Nanobody mutations against an archaeal ferredoxin subunit, round by round

The target is the ferredoxin subunit of a non-heme iron oxygenase from a Euryarchaeota archaeon, possibly one domain of a longer protein. Proteins of this kind pass electrons to their partner oxygenase.

Target sequence: MVLVKACMTEDVPLNEMREFVLMDRVILIANVDGEFYAMDGTCSHQFANLSLGSRDGFIITCPLHGARFDIRTGKVVQGLGPGERVNDLRAYPVKVIDGCLNIEL

The binder is a nanobody, which meets its target mainly through three loops, CDR1, CDR2 and CDR3. Both chains are numbered straight through from their first residue.

Starting nanobody: EVQLVESGGGLVQAGDSLRLSCTASGRLSDYYVPAWFRQAPGKEREFVSVIIRLLGRTDYADSVRGRFSISADSAKNTVYLQMNSLKPEDTAVYYCAVAEGGYIVGSNRPRDYDHWGQGTQVTVSS

In silico complex, binder last:
């Protein structure tokens, strides 16, 4: 496990989300009412960029076909129905150290 | 220490093409993100283009989209900027930059980058 500096806290404004490249991974970071969460940023269905989707609380909706994920756990909370496989994503611990967001990979 | 050296600048006519190169030396992580910026006289340094090499993704400032193309040669630690259909407005010092830490996709501010080259002058006459 490696703690990697991602950005400053102000780089993810209140109730917004951003796409980050950390090492060779694409990670979605969201500011949910002042608390920061991180999850894989690529939808497991057809590789859509989740940062272009929508957020309602902890629930991230993929912009392509509407699969939904809980950013706290990475787990699928709304799949796409029969014949369309949507897998859980990885969630990452986030630590705020000296005004910087750090992601545990 | 990381060193970035740009080359390929010069004086050209409007409509011409140029290819800039930036070669990195020193220790860089395998996941570094190279970009091009430019600065015209009296103006702020502005983003031109970025390539996320490991993921094959590129982005461009609107003013150059469709005319400029960024590419990389990982074996040579070199990034290129192909500049086509040059305009007098493209006249600037072009800088190579590298981000080694976390990179915010789409932010593209100078402060997001850790290492900078000395720049190479591109002058486009009308």
């Amino acid at each position: 496990m490696v703690l990697v500096k991602a950005c400053m806290t102000e780089d993810v404004p209140l109730n917004e989300m951003r796409e980050f490249v950390l090492m060779d991974r694409v990670i979605l970071i969201a500011n949910v009412d002042g608390e920061f969460y991180a999850m894989d940023g690529t939808c497991s269905h057809q590789f859509a960029n989740l940062s272009l989707g929508s957020r309602d609380g902890f629930i991230i909706t993929c912009p392509l076909h509407g699969a939904r994920f809980d950013i706290r756990t990475g787990k699928v909370v709304q799949g796409l129905g029969p014949g369309e496989r949507v897998n859980d994503l990885r969630a990452y611990p986030v630590k705020v150290i000296d005004g910087c967001l750090n992601i545990e990979l | 220490e990381v060193q970035l050296v740009e080359s390929g600048g010069g004086l050209v006519q409007a409509g011409d093409s140029l290819r800039l190169s930036c070669t990195a030396s020193g220790r860089l992580s395998d996941y570094y993100v190279p970009a091009w910026f430019r600065q015209a006289p009296g103006k702020e340094r502005e983003f031109v283009s970025v390539i996320i090499r490991l993921l094959g993704r590129t982005d461009y400032a609107d003013s150059v989209r469709g005319r400029f193309s960024i590419s990389a040669d990982s074996a040579k630690n070199t990034v290129y900027l192909q500049m086509n259909s040059l305009k007098p407005e493209d006249t600037a010092v072009y800088y190579c930059a590298v981000a080694e830490g976390g990179y915010i996709v789409g932010s593209n501010r100078p402060r997001d980058y850790d290492h900078w080259g000395q720049g190479t002058q591109v002058t486009v006459s009308s």

The site on the target centers on the strand residues Arg18 to Leu22, the loop residues Met23 and Asp24, and the strand residues Arg25 and Val26. Val4, Lys5, Asp11 and Asn49 lie around them. It therefore mixes greasy side chains with both acidic and basic ones.

Nothing here was measured in a laboratory: the structures are computed, and each effect is called from how a structure prediction model scores the interface. Each round starts from the best design so far.

Q: In CDR3, what happens with isoleucine in place of Val105 and tyrosine in place of Arg109?

A: The pair is predicted to be strongly damaging, so the starting design stands. Binder Val105 packs against target Glu19 and shares a backbone-to-backbone hydrogen bond with it, while binder Arg109 forms a salt bridge with target Asp11. With both mutations, the model finds no placement it trusts. Tyrosine has no positive charge to offer Asp11, which may contribute, but this round cannot separate the two changes.

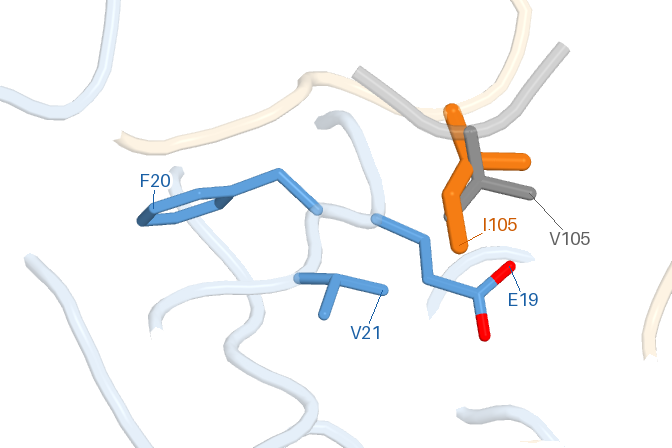
Isoleucine in place of Val105, with the old side chain in gray, the new one in orange, and the target's Glu19, Phe20 and Val21 in blue. Dashes in these pictures mark polar contacts in a single prediction; some don't hold up in repeat predictions, and the text doesn't count them.

Q: What does asparagine in place of Arg57, in CDR2, do?

A: It is predicted to be strongly damaging and is not kept. Binder Arg57 forms a salt bridge with target Glu19, and after the mutation the predicted docking becomes unreliable. Asparagine is polar but uncharged, so the likely cause is the loss of that charge pairing.

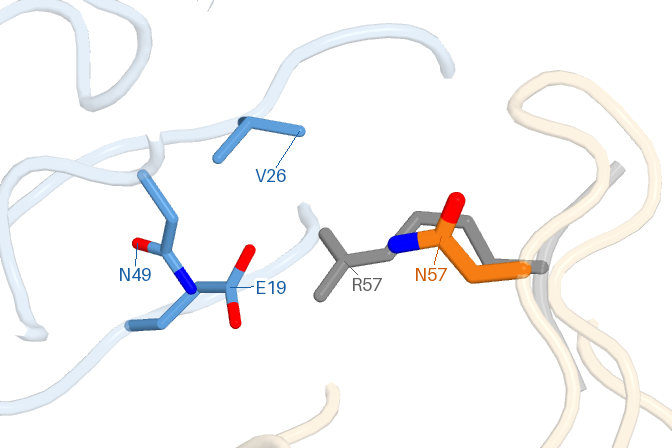
Asparagine in place of Arg57, near the target's Glu19, Val26 and Asn49.

Q: How does CDR3 take glutamate in place of Gly102?

A: Badly: the mutation is predicted to be strongly damaging, and the best design so far is unchanged. Binder Gly102 only brushes the target's Lys5, Ala6, Val21 and Leu22. With glutamate there, the model loses confidence in how the two proteins meet. A residue this close to the target without a side chain probably leaves little room for a larger one.

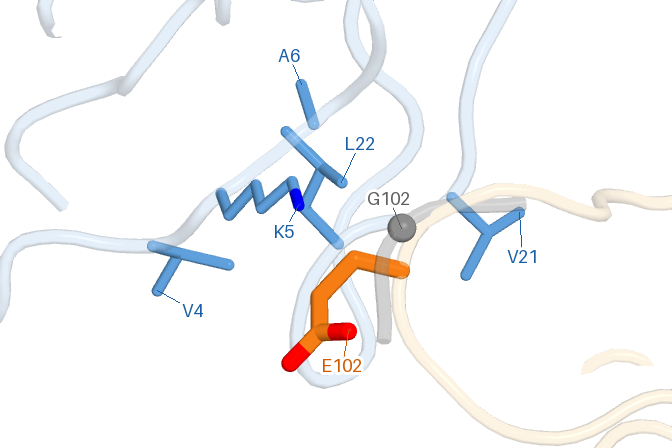
Glutamate in place of Gly102, near the target's Val4, Lys5, Ala6, Val21 and Leu22.

Q: What if leucine takes the place of Tyr31 in CDR1, and valine the place of Tyr103 in CDR3?

A: Together they are predicted to be strongly damaging, and neither is carried forward. Binder Tyr31 packs against target Met23, and binder Tyr103 shares a backbone-to-backbone hydrogen bond with target Val21. No dependable arrangement survives the double change. Both mutations remove an aromatic ring, but the round does not show which loss matters.

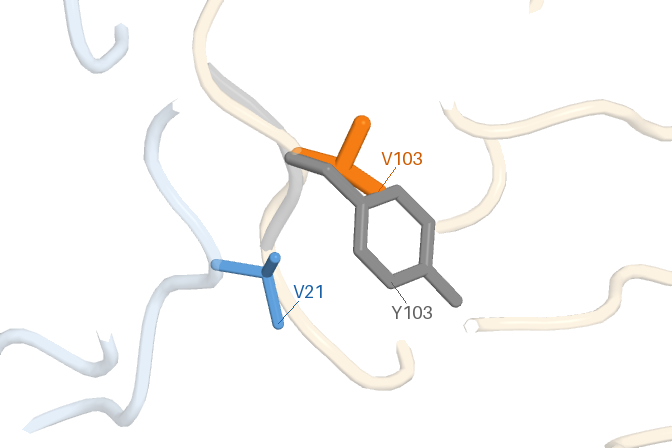
Valine in place of Tyr103, near the target's Val21.

Q: And lysine in place of Tyr103, on its own?

A: This too is predicted to be strongly damaging, so the design stays as it was. The hydrogen bond to target Val21 comes from the binder's backbone, which lysine also has, yet the predicted complex is no longer trustworthy. The side chain therefore seems to matter as well. Perhaps a charged, flexible chain suits this spot less than an aromatic ring.

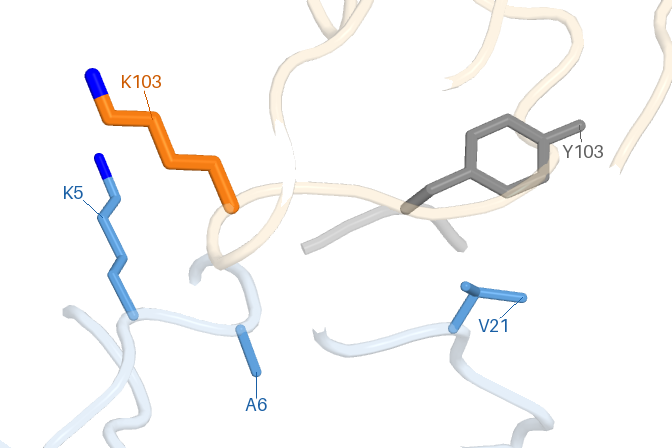
Lysine in place of Tyr103, laid onto the earlier design's pose, near the target's Lys5, Ala6 and Val21.

Q: In CDR1, what do leucine in place of Tyr31 and arginine in place of Tyr32 do together?

A: The pair is predicted to be advantageous and becomes the best design so far. Before, binder Tyr31 packs against target Met23 while Tyr32 has no lasting contact. Afterwards the roles switch: Arg32 lies against Met23 and Leu31 makes no lasting contact. Binder Ile104 also gains packing against target Arg18. Arginine's long side chain may help it reach Met23, though the gain belongs to the pair.

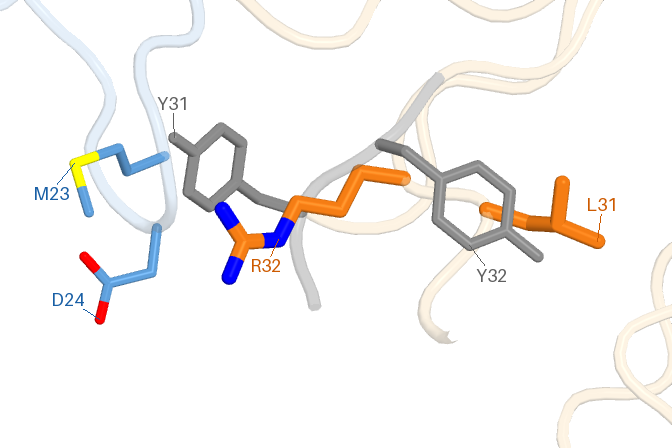
Leucine in place of Tyr31 and arginine in place of Tyr32, with the old binder laid onto the new pose, near the target's Met23 and Asp24.

Q: What follows from serine in place of Gly101, in CDR3?

A: This mutation is predicted to be advantageous, and it is kept. The contacts hardly explain why. Binder Gly101 lightly touches target Val21 and Leu22, and Ser101 touches Lys5 and Val21 just as lightly.

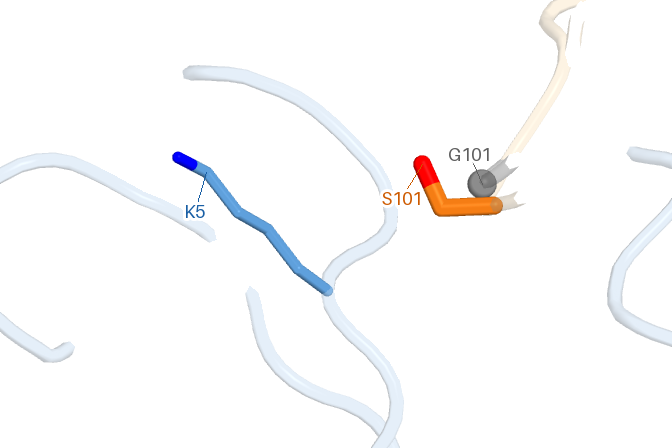
Serine in place of Gly101, near the target's Lys5.

Q: At the same position, what does glutamate in place of Ser101 do?

A: Again the change is predicted to be advantageous, and glutamate is carried forward. The light touches on target Lys5 and Val21 give way to a backbone-to-backbone hydrogen bond with target Met23. That bond may account for the gain, although the contacts do not show how the new side chain brings it about.

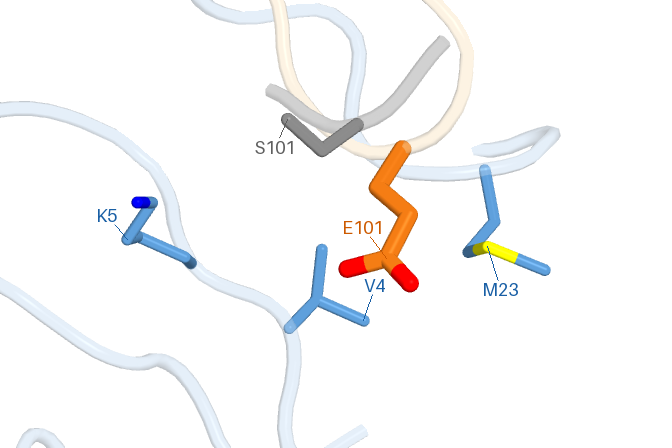
Glutamate in place of Ser101, near the target's Val4, Lys5 and Met23.

Q: Still in CDR3, what about asparagine in place of Glu100 with arginine in place of Asn108?

A: Together they are predicted to be advantageous, and both enter the best design so far. Binder Glu100 has no lasting contact, and Asn100 gains only a faint touch on target Met23. Position 108 has no lasting contact before or after. The contacts leave the improvement unexplained, and it cannot be assigned to either mutation.

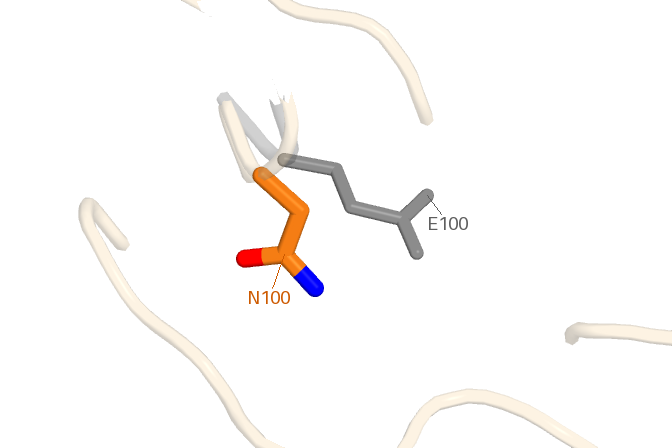
Asparagine in place of Glu100, with no target residue close enough to be drawn.

Q: What happens with tyrosine in place of Leu31 and leucine in place of Ile104?

A: This combination is predicted to be strongly damaging and is dropped. Binder Leu31 makes no lasting contact, whereas binder Ile104 packs against target Arg18 and Phe20. The model can no longer place the binder with confidence. Suspicion falls on position 104, since it has contacts to lose, but this round alone cannot settle it.

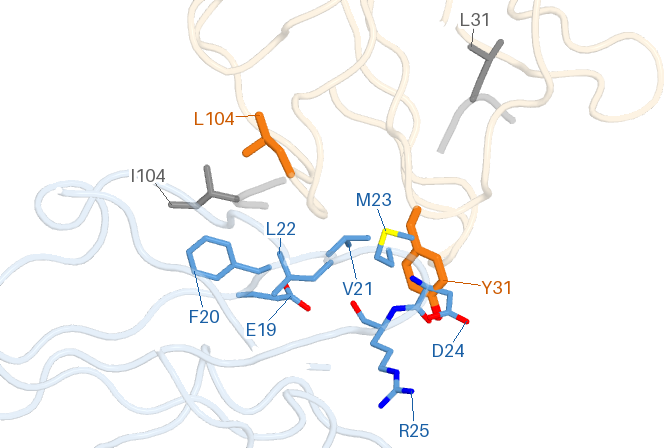
Leucine in place of Ile104 and tyrosine in place of Leu31, laid onto the earlier design's pose, near the target's Glu19 through Arg25.

Q: What does tyrosine in place of Arg32 do, with Leu31 left alone?

A: It is predicted to be damaging, so arginine stays. Binder Arg32 packs against target Met23, and its side chain hydrogen-bonds to that residue's backbone. Tyr32 packs against Met23 and Asp24, and there are gains elsewhere: binder Val33 and Tyr103 pack against target Val21, and Gly102 forms a backbone-to-backbone hydrogen bond with Lys5. However, the hydrogen bonds from Arg32 and Glu101 to Met23 both disappear, and losing them may outweigh the added packing.

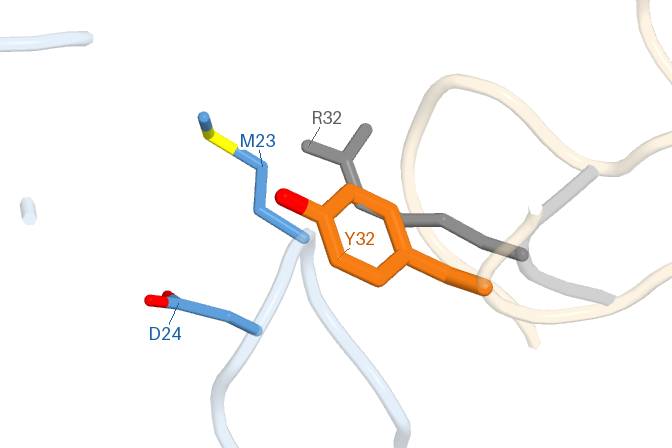
Tyrosine in place of Arg32, near the target's Met23 and Asp24.

Q: Can valine stand in place of Gly102?

A: No better than glutamate could: the mutation is predicted to be strongly damaging and is not kept. Binder Gly102 lightly touches target Val4, Lys5, Val21 and Leu22, and with valine the predicted placement falls apart. Valine is uncharged, so size looks like the likelier problem shared by the two replacements.

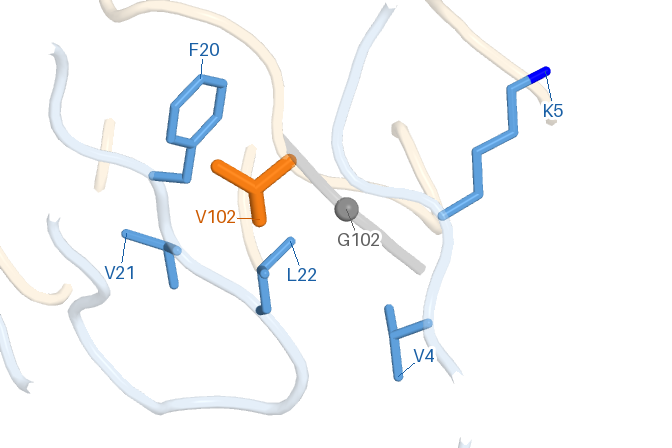
Valine in place of Gly102, near the target's Val4, Lys5, Phe20, Val21 and Leu22.

Q: What does aspartate in place of Arg109 do?

A: Reversing the charge is predicted to be strongly damaging, and arginine remains. The salt bridge to target Asp11 is lost, and so is the one from binder Arg111 to the same residue. New contacts, a backbone-to-backbone hydrogen bond from binder Gly102 to Lys5 and packing of Ile104 against Asp11, do not make up for this. Repulsion between two negative charges is the probable reason.

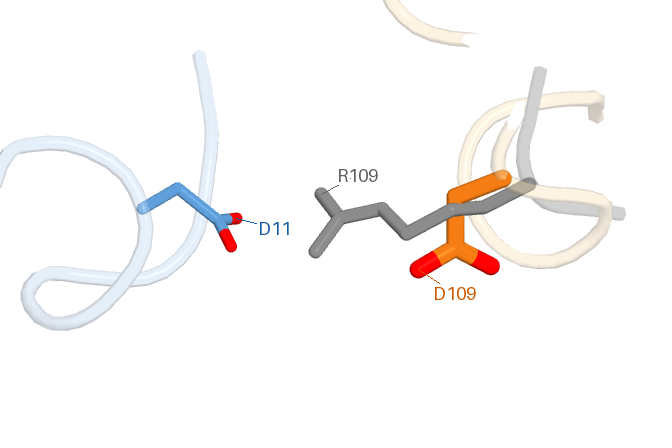
Aspartate in place of Arg109, near the target's Asp11.

Q: How does leucine in place of Ile104 fare by itself?

A: Alone, it is still predicted to be strongly damaging, so isoleucine stays. The packing against target Arg18 and Phe20 is no longer reliably predicted. Leucine is just as greasy and about as large, so the difference may lie in where the side chain branches.

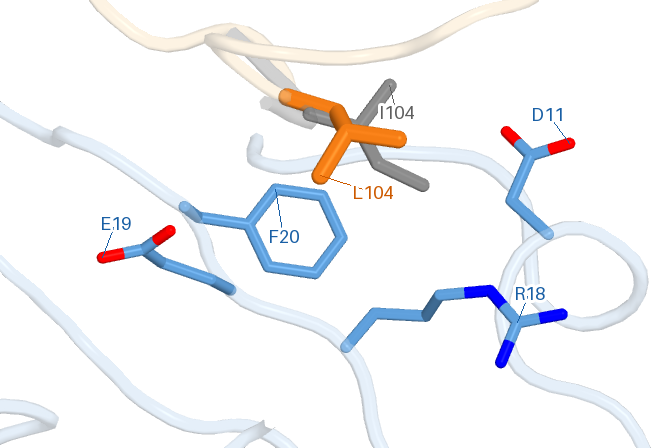
Leucine in place of Ile104, near the target's Asp11, Arg18, Glu19 and Phe20.

Q: What do tyrosine in place of Leu31 and glutamate in place of Pro110 do together?

A: They are predicted to be damaging, and the best design so far is unchanged. Tyr31 now packs against target Met23 and Asp24, but Arg32 loses both its packing and its hydrogen bond to Met23. Position 110 has no lasting contact either way. Glutamate does put a negative charge beside the arginines that pair with Asp11, which may be unhelpful, but the round does not separate the two mutations.

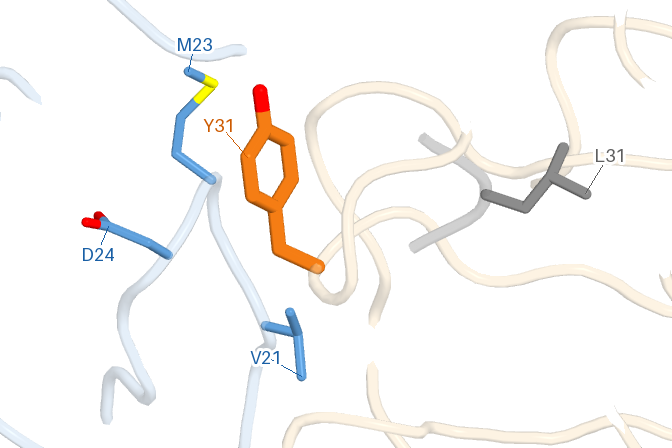
Tyrosine in place of Leu31, with the old binder laid onto the new pose, near the target's Val21, Met23 and Asp24.

Q: And tyrosine in place of Leu31 with phenylalanine in place of Tyr113?

A: This pair is predicted to be tolerated, with no real change, and it is not carried forward. Tyr31 again packs against target Met23 and Asp24 while Arg32 loses its hold on Met23, and binder Glu101 gains packing there. Position 113 has no lasting contact before or after. The exchange between Tyr31 and Arg32 may be roughly even, which would point to Glu110 in the previous round, although phenylalanine could be hiding a cost.

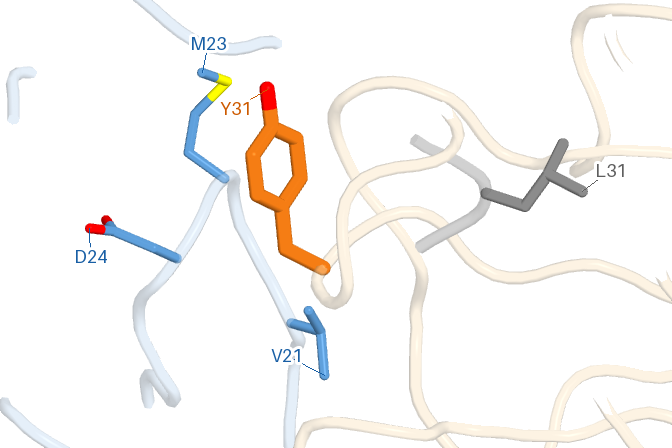
Tyrosine in place of Leu31, with the old binder laid onto the new pose, near the target's Val21, Met23 and Asp24.

The best design overall carries Leu31, Arg32, Asn100, Glu101 and Arg108, and its interface is predicted to be far better than that of the start.

Final nanobody: EVQLVESGGGLVQAGDSLRLSCTASGRLSDLRVPAWFRQAPGKEREFVSVIIRLLGRTDYADSVRGRFSISADSAKNTVYLQMNSLKPEDTAVYYCAVANEGYIVGSRRPRDYDHWGQGTQVTVSS

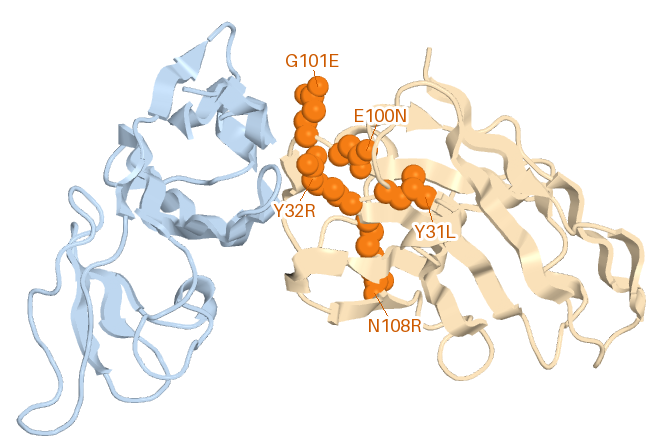
The whole final complex, with the target in pale blue, the binder in pale orange, and the side chains that differ from the start as orange spheres.

What does this target want from a binder? The predictions favor positive charge opposite its acidic residues: Arg57 for Glu19, and Arg109 for Asp11. Arg111 also pairs with Asp11 but is never mutated. Neutral asparagine at 57 and negative aspartate at 109 both fail. Binder Asp112 sits close to Asp11 with the same charge, a possible weak point that remains untested.

Along the strand, position 102 should stay glycine, since both larger residues fail. Position 104 favors isoleucine over leucine, against Arg18 and Phe20. Position 103 favors tyrosine: lysine fails alone, and valine fails alongside another mutation. Val105 is best left alone, though its only replacement was tried together with a change at 109. Leu54 and Leu55 supply greasy packing on the target's Val21 and Asp24 to Val26, but neither is tested.

Around Met23, arginine at 32 is favored over tyrosine while leucine is at 31, and glutamate at 101 is favored over serine, which is favored over glycine. Position 31 seems more forgiving, though it is never changed alone. The gain from positions 100 and 108 belongs to the pair and has no clear cause in the contacts. Above all, the predictions advise against losing the charges that face Asp11 and Glu19, and against adding bulk at 102.